# Fitting a nanobody to the helices of a MauE domain protein

One arginine stands out at this site: it sits on a helix among hydrophobic residues and offers a hydrogen bond to the backbone of the nanobody's CDR3 loop. It belongs to our target, a methylamine utilisation protein MauE domain-containing protein from Micrococcales.

Target sequence: MSSADAPHVTTPGPAALTSVMFAVTGVTHLARPRTFDAIVPRMLPGPARAWTIGSGLIELALAGAVWNRRTRRGGGLASAVFLVAVFPANVRTVRLVRDRSARARAMAWARLPVQVPLVILALRAATDPR

Starting nanobody: QVQLQESGGGLVQAGGSLRLSCAASERIPSDFDMGWFRQAPGREREFLAQIRLSDGSTYYAESVKDRTTISRDNAKNTVYLEMNNLNADDTGIYFCAAWGLPVFPQGGFEEYWGQGTQVTVSS

All structures and mutation effects here come from computational prediction rather than measurement. Numbering is sequential along each chain, with no antibody scheme applied. Mutations are always in the nanobody, in CDR3 unless noted, and each candidate is built on the baseline, the best design so far.

## Candidate 1

Glu110 goes to Ser and Tyr112 to Arg. Both original residues rest against target Arg34, and the tyrosine also hydrogen-bonds to it. The predicted consequence is much weaker binding.

No reliable pose emerges. Removing a negative charge and adding a positive one beside an arginine probably creates repulsion.

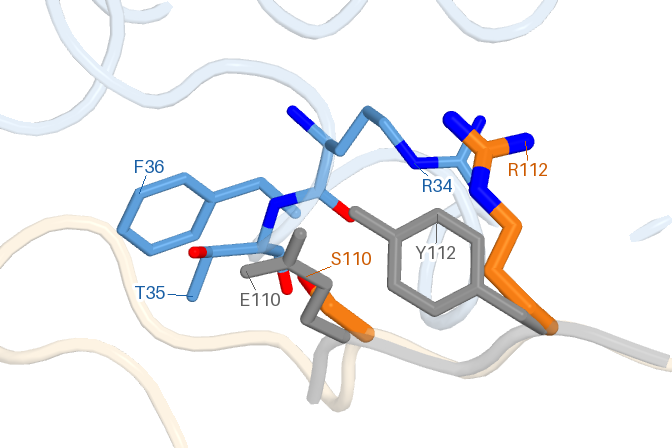
Glu110 to Ser and Tyr112 to Arg near target Arg34, Thr35 and Phe36, with old side chains gray, new ones orange and target residues blue. Throughout, dashed lines are the polar contacts of just the one model drawn; some don't hold up in repeat predictions, and the text doesn't count them.

## Candidate 2

Leu101, touching target Arg103, Ala104 and Met107, goes to Ile. Pro102, touching target Thr93, Ala104 and Ala108, goes to Glu. In the prediction, this pair roughly matches the baseline, which stays.

Ile101 meets target Val97 and Ala104, while Glu102 lies against target Thr35. This stretch seems able to trade one set of contacts for another.

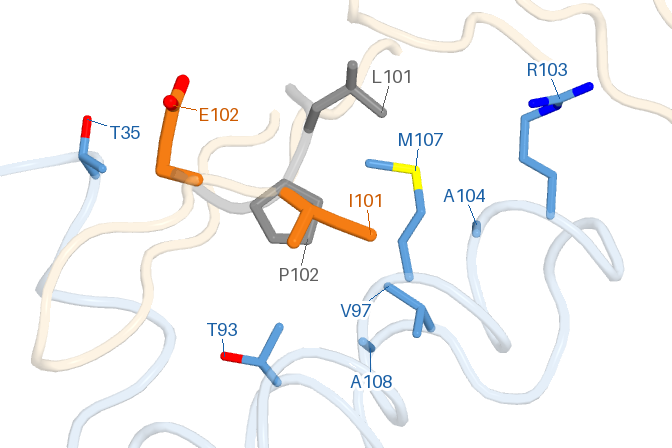
Leu101 to Ile and Pro102 to Glu, with target Thr35, Val97 and Ala104.

## Candidate 3

Pro102 goes to Gly, Pro105 to Gly and Gln106 to His. Pro102 lies against the target's helices, Pro105's backbone hydrogen-bonds to target Arg111, and Gln106 touches target Thr25, His29 and Phe36. What this does to modelled binding is weaken it.

The pose shifts: Gly102 takes over the bond to target Arg111, Gly105 makes little contact, and His106 reaches target Phe22 and Glu59. Replacing two prolines with glycines may leave the loop too flexible.

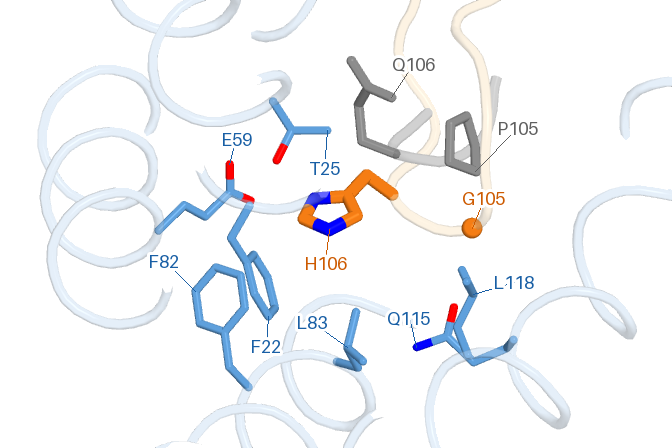
Gln106 to His and Pro105 to Gly, with target Phe22, Glu59 and Leu118.

## Candidate 4

Leu101 goes to Glu, Phe104 to Tyr and Phe109 to Asn. On the target, Leu101 touches Met107, Phe104 touches Arg111 and Val114, and Phe109 covers Leu96, Val97 and Arg100. The computed result is a large loss of binding.

The nanobody cannot be placed confidently, plausibly because all three mutations add polarity at largely hydrophobic contacts.

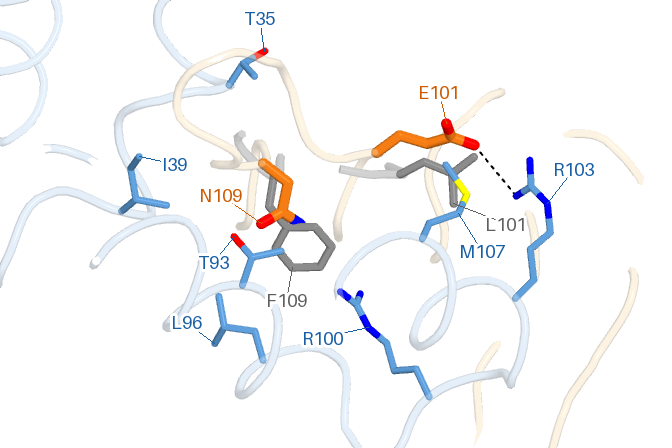
Phe109 to Asn and Leu101 to Glu, with target Leu96, Arg100 and Met107.

## Candidate 5

Val103 goes to Ala, Phe109 to Leu and Glu110 to Ser. The originals touch target Thr35, the Leu96 patch and Arg34, respectively. This set is predicted to underperform the baseline.

There is no dependable pose to inspect. All three side chains shrink, so lost packing is a reasonable guess.

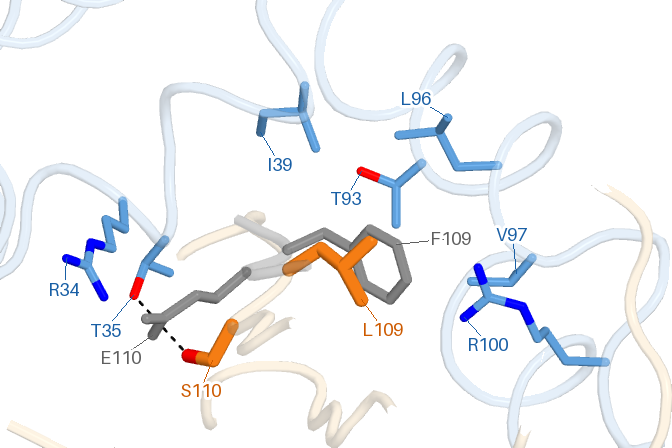
Phe109 to Leu and Glu110 to Ser, with target Arg34, Leu96 and Val97.

## Candidate 6

Leu101 goes to Val, Pro105 to Ser and Gly107 to Ile. The first two contact target Met107 and Arg111, respectively, while Gly107 only grazes target Phe36, Ile39, Asn90 and Arg111. The expected effect on binding is to weaken it sharply.

No convincing pose remains. A branched residue replacing glycine, together with a lost proline, could disturb the loop's shape.

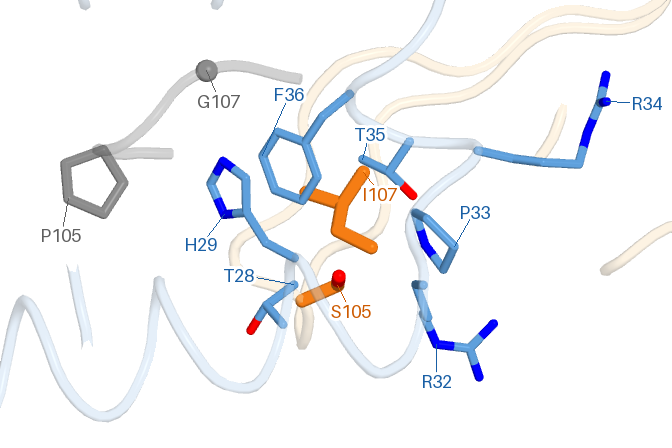
Pro105 to Ser and Gly107 to Ile, with target His29, Thr35 and Phe36.

## Candidate 7

Arg52 in CDR2 goes to Lys, Pro105 to Asp and Glu111 to Phe. Arg52 sits near the like-charged target Arg103, Pro105 bonds to target Arg111, and Glu111 forms a salt bridge with target Arg100. The consequence is far weaker predicted binding.

The placement becomes uncertain. Losing the salt bridge is one likely cost, and lysine keeps the positive charge at position 52.

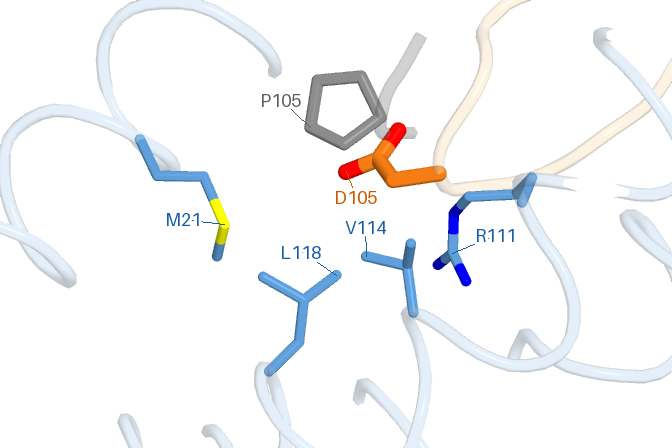
Pro105 to Asp, with target Met21, Arg111, Val114 and Leu118.

## Candidate 8

Leu101, beside target Arg103, Ala104 and Met107, goes to Met. Pro105, bonded to target Arg111, goes to Gly. Computed binding is about level with the baseline, so neither is kept.

Met101 touches target Met107 and Ala108, and Gly105 loses the backbone bond. New contacts from CDR2 residues Gln50 and Tyr59 to target Ser101 may compensate.

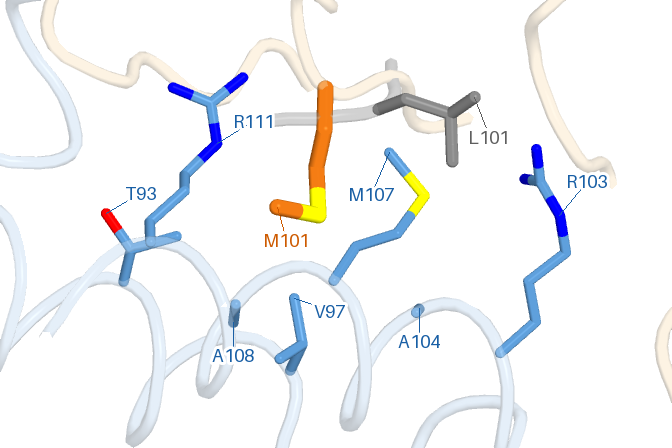
Leu101 to Met, with target Ala104, Met107 and Ala108.

## Candidate 9

Trp99 goes to Phe, Pro102 to His and Phe109 to Tyr. On the target, Trp99 leans on Arg100, Pro102 on Thr93, Ala104 and Ala108, and Phe109 on Leu96, Val97 and Arg100. What these mutations do to predicted binding is strengthen it, and all three enter the baseline.

Phe99 still meets target Arg100, while His102 only brushes target Thr35. Tyr109 keeps a backbone bond to target Thr35, adds contact with target Ala38 and hydrogen-bonds to target Arg100. The nanobody's Val103 now engages target Met107 and Arg111. Either the new hydroxyl or the rearranged loop could explain the gain.

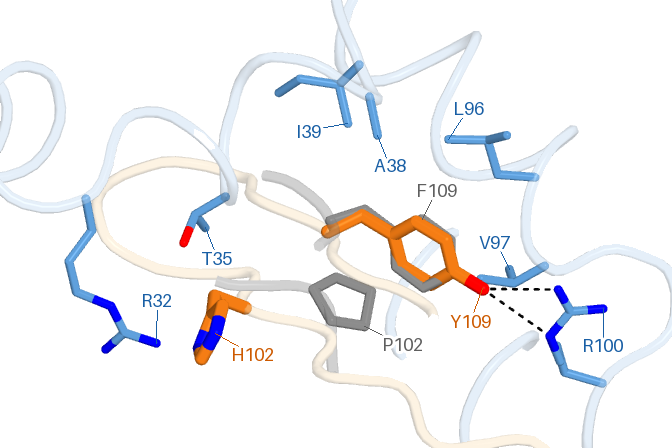
Phe109 to Tyr and Pro102 to His, with target Thr35, Ala38 and Arg100.

## Candidate 10

Gln50 and Tyr59, both in CDR2 and touching target Ser101, go to Leu. Phe104, against target Val114, goes to Tyr. The modelled consequence is greatly weakened binding.

No trustworthy pose results. Leucine cannot reproduce Gln50's side-chain hydrogen bond, and a hydroxyl may be unwelcome beside the target's valine.

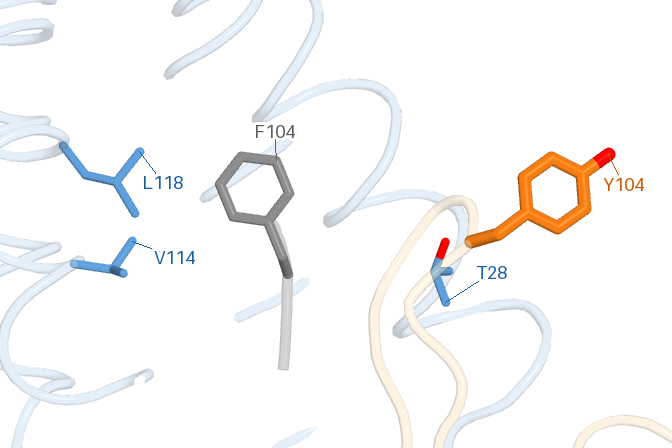
Phe104 to Tyr, with target Thr28, Val114 and Leu118.

## Candidate 11

Arg52 in CDR2 goes to Glu, Leu101 to Val and Gly107 to Pro. Arg52 is still near target Arg103, Leu101 touches target Val97, Ala104 and Met107, and Gly107 makes little contact. This set outperforms the baseline in the prediction and is carried forward.

Val101 keeps the same partners, Pro107 settles against target Ile39, Asn90 and Thr93, and Glu52 scarcely reaches the target. Relief of charge repulsion and added packing from a rigid proline are both plausible contributors.

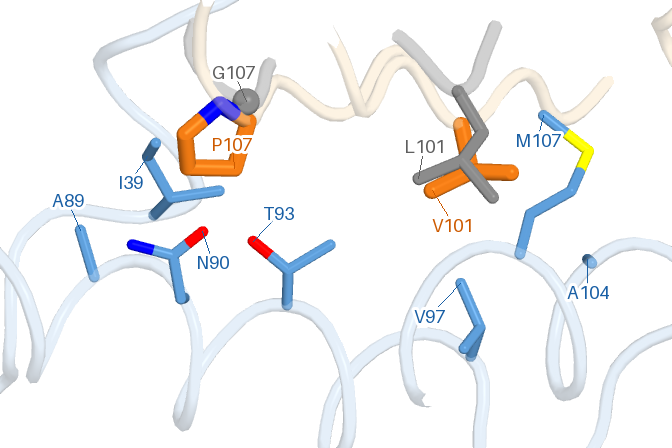
Leu101 to Val and Gly107 to Pro, with target Ile39, Asn90, Thr93 and Val97.

## Candidate 12

Val103 goes to Leu and Glu111 to Tyr. Val103 contacts target Met107 and Arg111, while Glu111 pairs with target Arg100. Their computed effect is to weaken binding severely.

The pose is unresolved. As in candidate 7, suspicion falls on the lost salt bridge, although neither candidate isolates it.

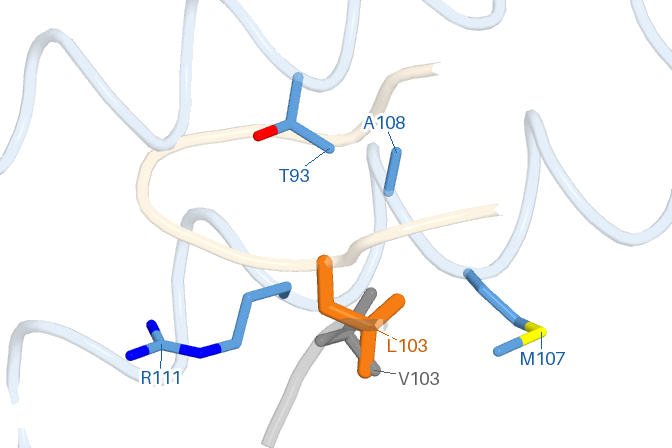
Val103 to Leu, with target Thr93, Met107, Ala108 and Arg111.

## Candidate 13

Glu52 in CDR2, just within reach of target Ser101 and Arg103, goes to Leu. Pro107, against target Ile39, Asn90 and Thr93, goes to Asp. The predicted result is much weaker binding.

No clear pose is found. Aspartate probably gives up proline's rigidity and packing while putting a charge somewhere partly buried.

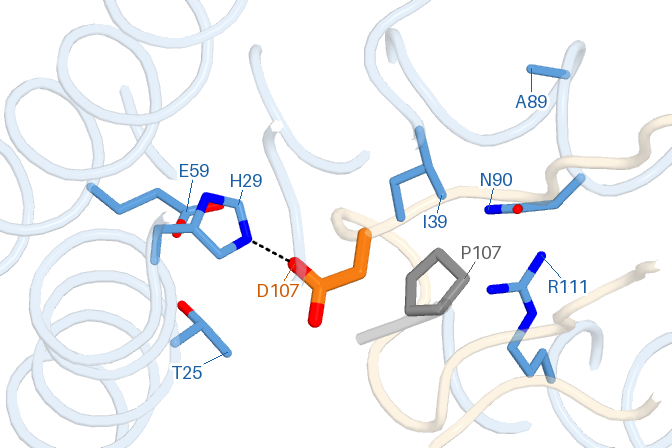
Pro107 to Asp, with target Ile39, Glu59 and Asn90.

## Candidate 14

Asp33 in CDR1, hydrogen-bonded to target Ser101, goes to Glu. Gln106, which touches target Thr25 and hydrogen-bonds to target His29 and Glu59, goes to Phe. The pair is predicted to beat the baseline, and both are kept.

Phe106 fits among target Met21, Phe22, Thr25, Glu59, Phe82 and Leu83. Glu33 bonds to both the backbone and side chain of target Ser101, and Glu52 gains a salt bridge with target Arg103. Filling a mostly hydrophobic pocket, helped by these polar contacts, seems to outweigh the lost hydrogen bonds, including Tyr109's to target Arg100.

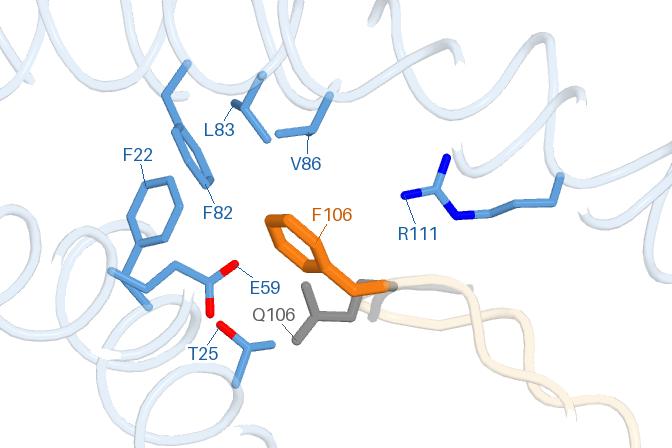
Gln106 to Phe, with target Phe22, Thr25, Phe82 and Leu83.

## Candidate 15

Pro105 goes to Ala, Gly108 to Ser and Tyr109 back to Phe. On the target, Pro105 contacts Met21, Thr25 and Arg111, Gly108 skims Thr35, Ile39 and Thr93, and Tyr109 covers Ala38, Leu96 and Val97. What this does to expected binding is weaken it greatly.

No reliable pose survives. Earlier baselines accommodate Phe109, so altered loop geometry at 105 or 108 seems the likelier cause.

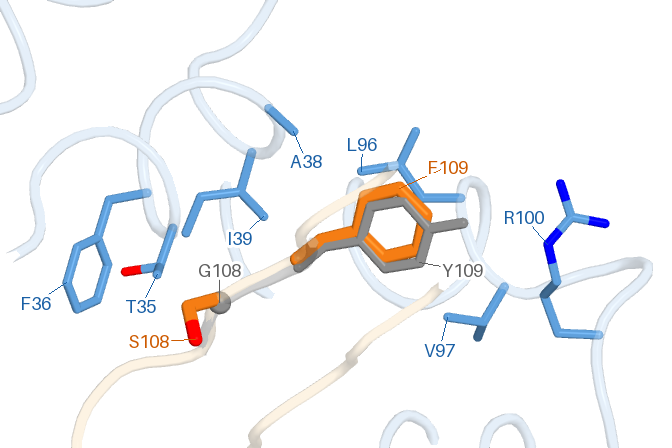
Tyr109 to Phe and Gly108 to Ser, with target Thr35, Ile39 and Leu96.

## Candidate 16

Phe106 goes to Lys, Tyr109 to Phe and Glu110 to Lys. Phe106 fills the pocket, Tyr109 covers target Leu96 and Val97, and Glu110 now forms a salt bridge with target Arg32. The computed consequence is far weaker binding.

The nanobody has no settled placement. Burying one lysine and facing another toward an arginine are both likely to be costly.

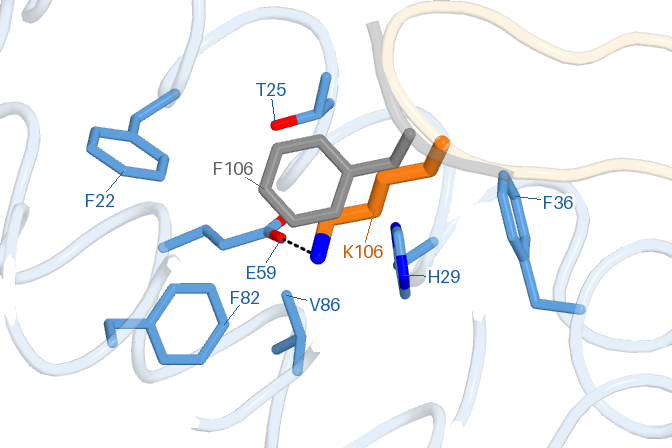
Phe106 to Lys, with target Phe22, Glu59 and Phe82.

## What this target wants

Candidate 14 is the best design, combining its mutations with those of candidates 9 and 11. Its predicted binding is far better than the starting nanobody's, although confidence in the modelled interface is only moderate.

Final sequence: QVQLQESGGGLVQAGGSLRLSCAASERIPSDFEMGWFRQAPGREREFLAQIELSDGSTYYAESVKDRTTISRDNAKNTVYLEMNNLNADDTGIYFCAAFGVHVFPFPGYEEYWGQGTQVTVSS

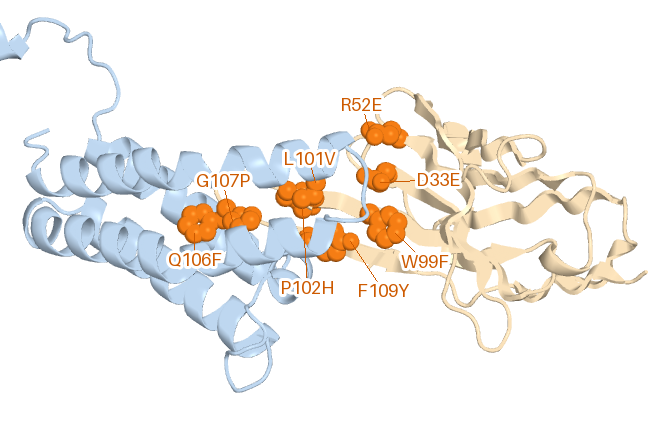
The whole final complex, with the target pale blue, the nanobody pale orange and side chains that differ from the start as orange spheres.

The predictions favor a hydrophobic CDR3 core: Phe106 in the pocket by target Phe22 and Phe82, Pro107 against target Ile39 and Thr93, and an aromatic residue at 109 over target Leu96 and Val97. The backbones of Val103 and Pro105 hold target Arg111. Position 101 accepts several nonpolar side chains, and 102 appears tolerant too.

Around that core, they favor acidic side chains facing the target's arginines. Nanobody Glu52, Glu110 and Glu111 pair with target Arg103, Arg32 and Arg100, respectively, while Glu33 hydrogen-bonds to target Ser101.

Every candidate carries several mutations, so rules for single positions remain inferences. With that caveat, the predictions argue against removing or reversing the acidic charges, putting charges into the hydrophobic core, adding a hydroxyl to Phe104, or replacing several of the loop's prolines and glycines at once.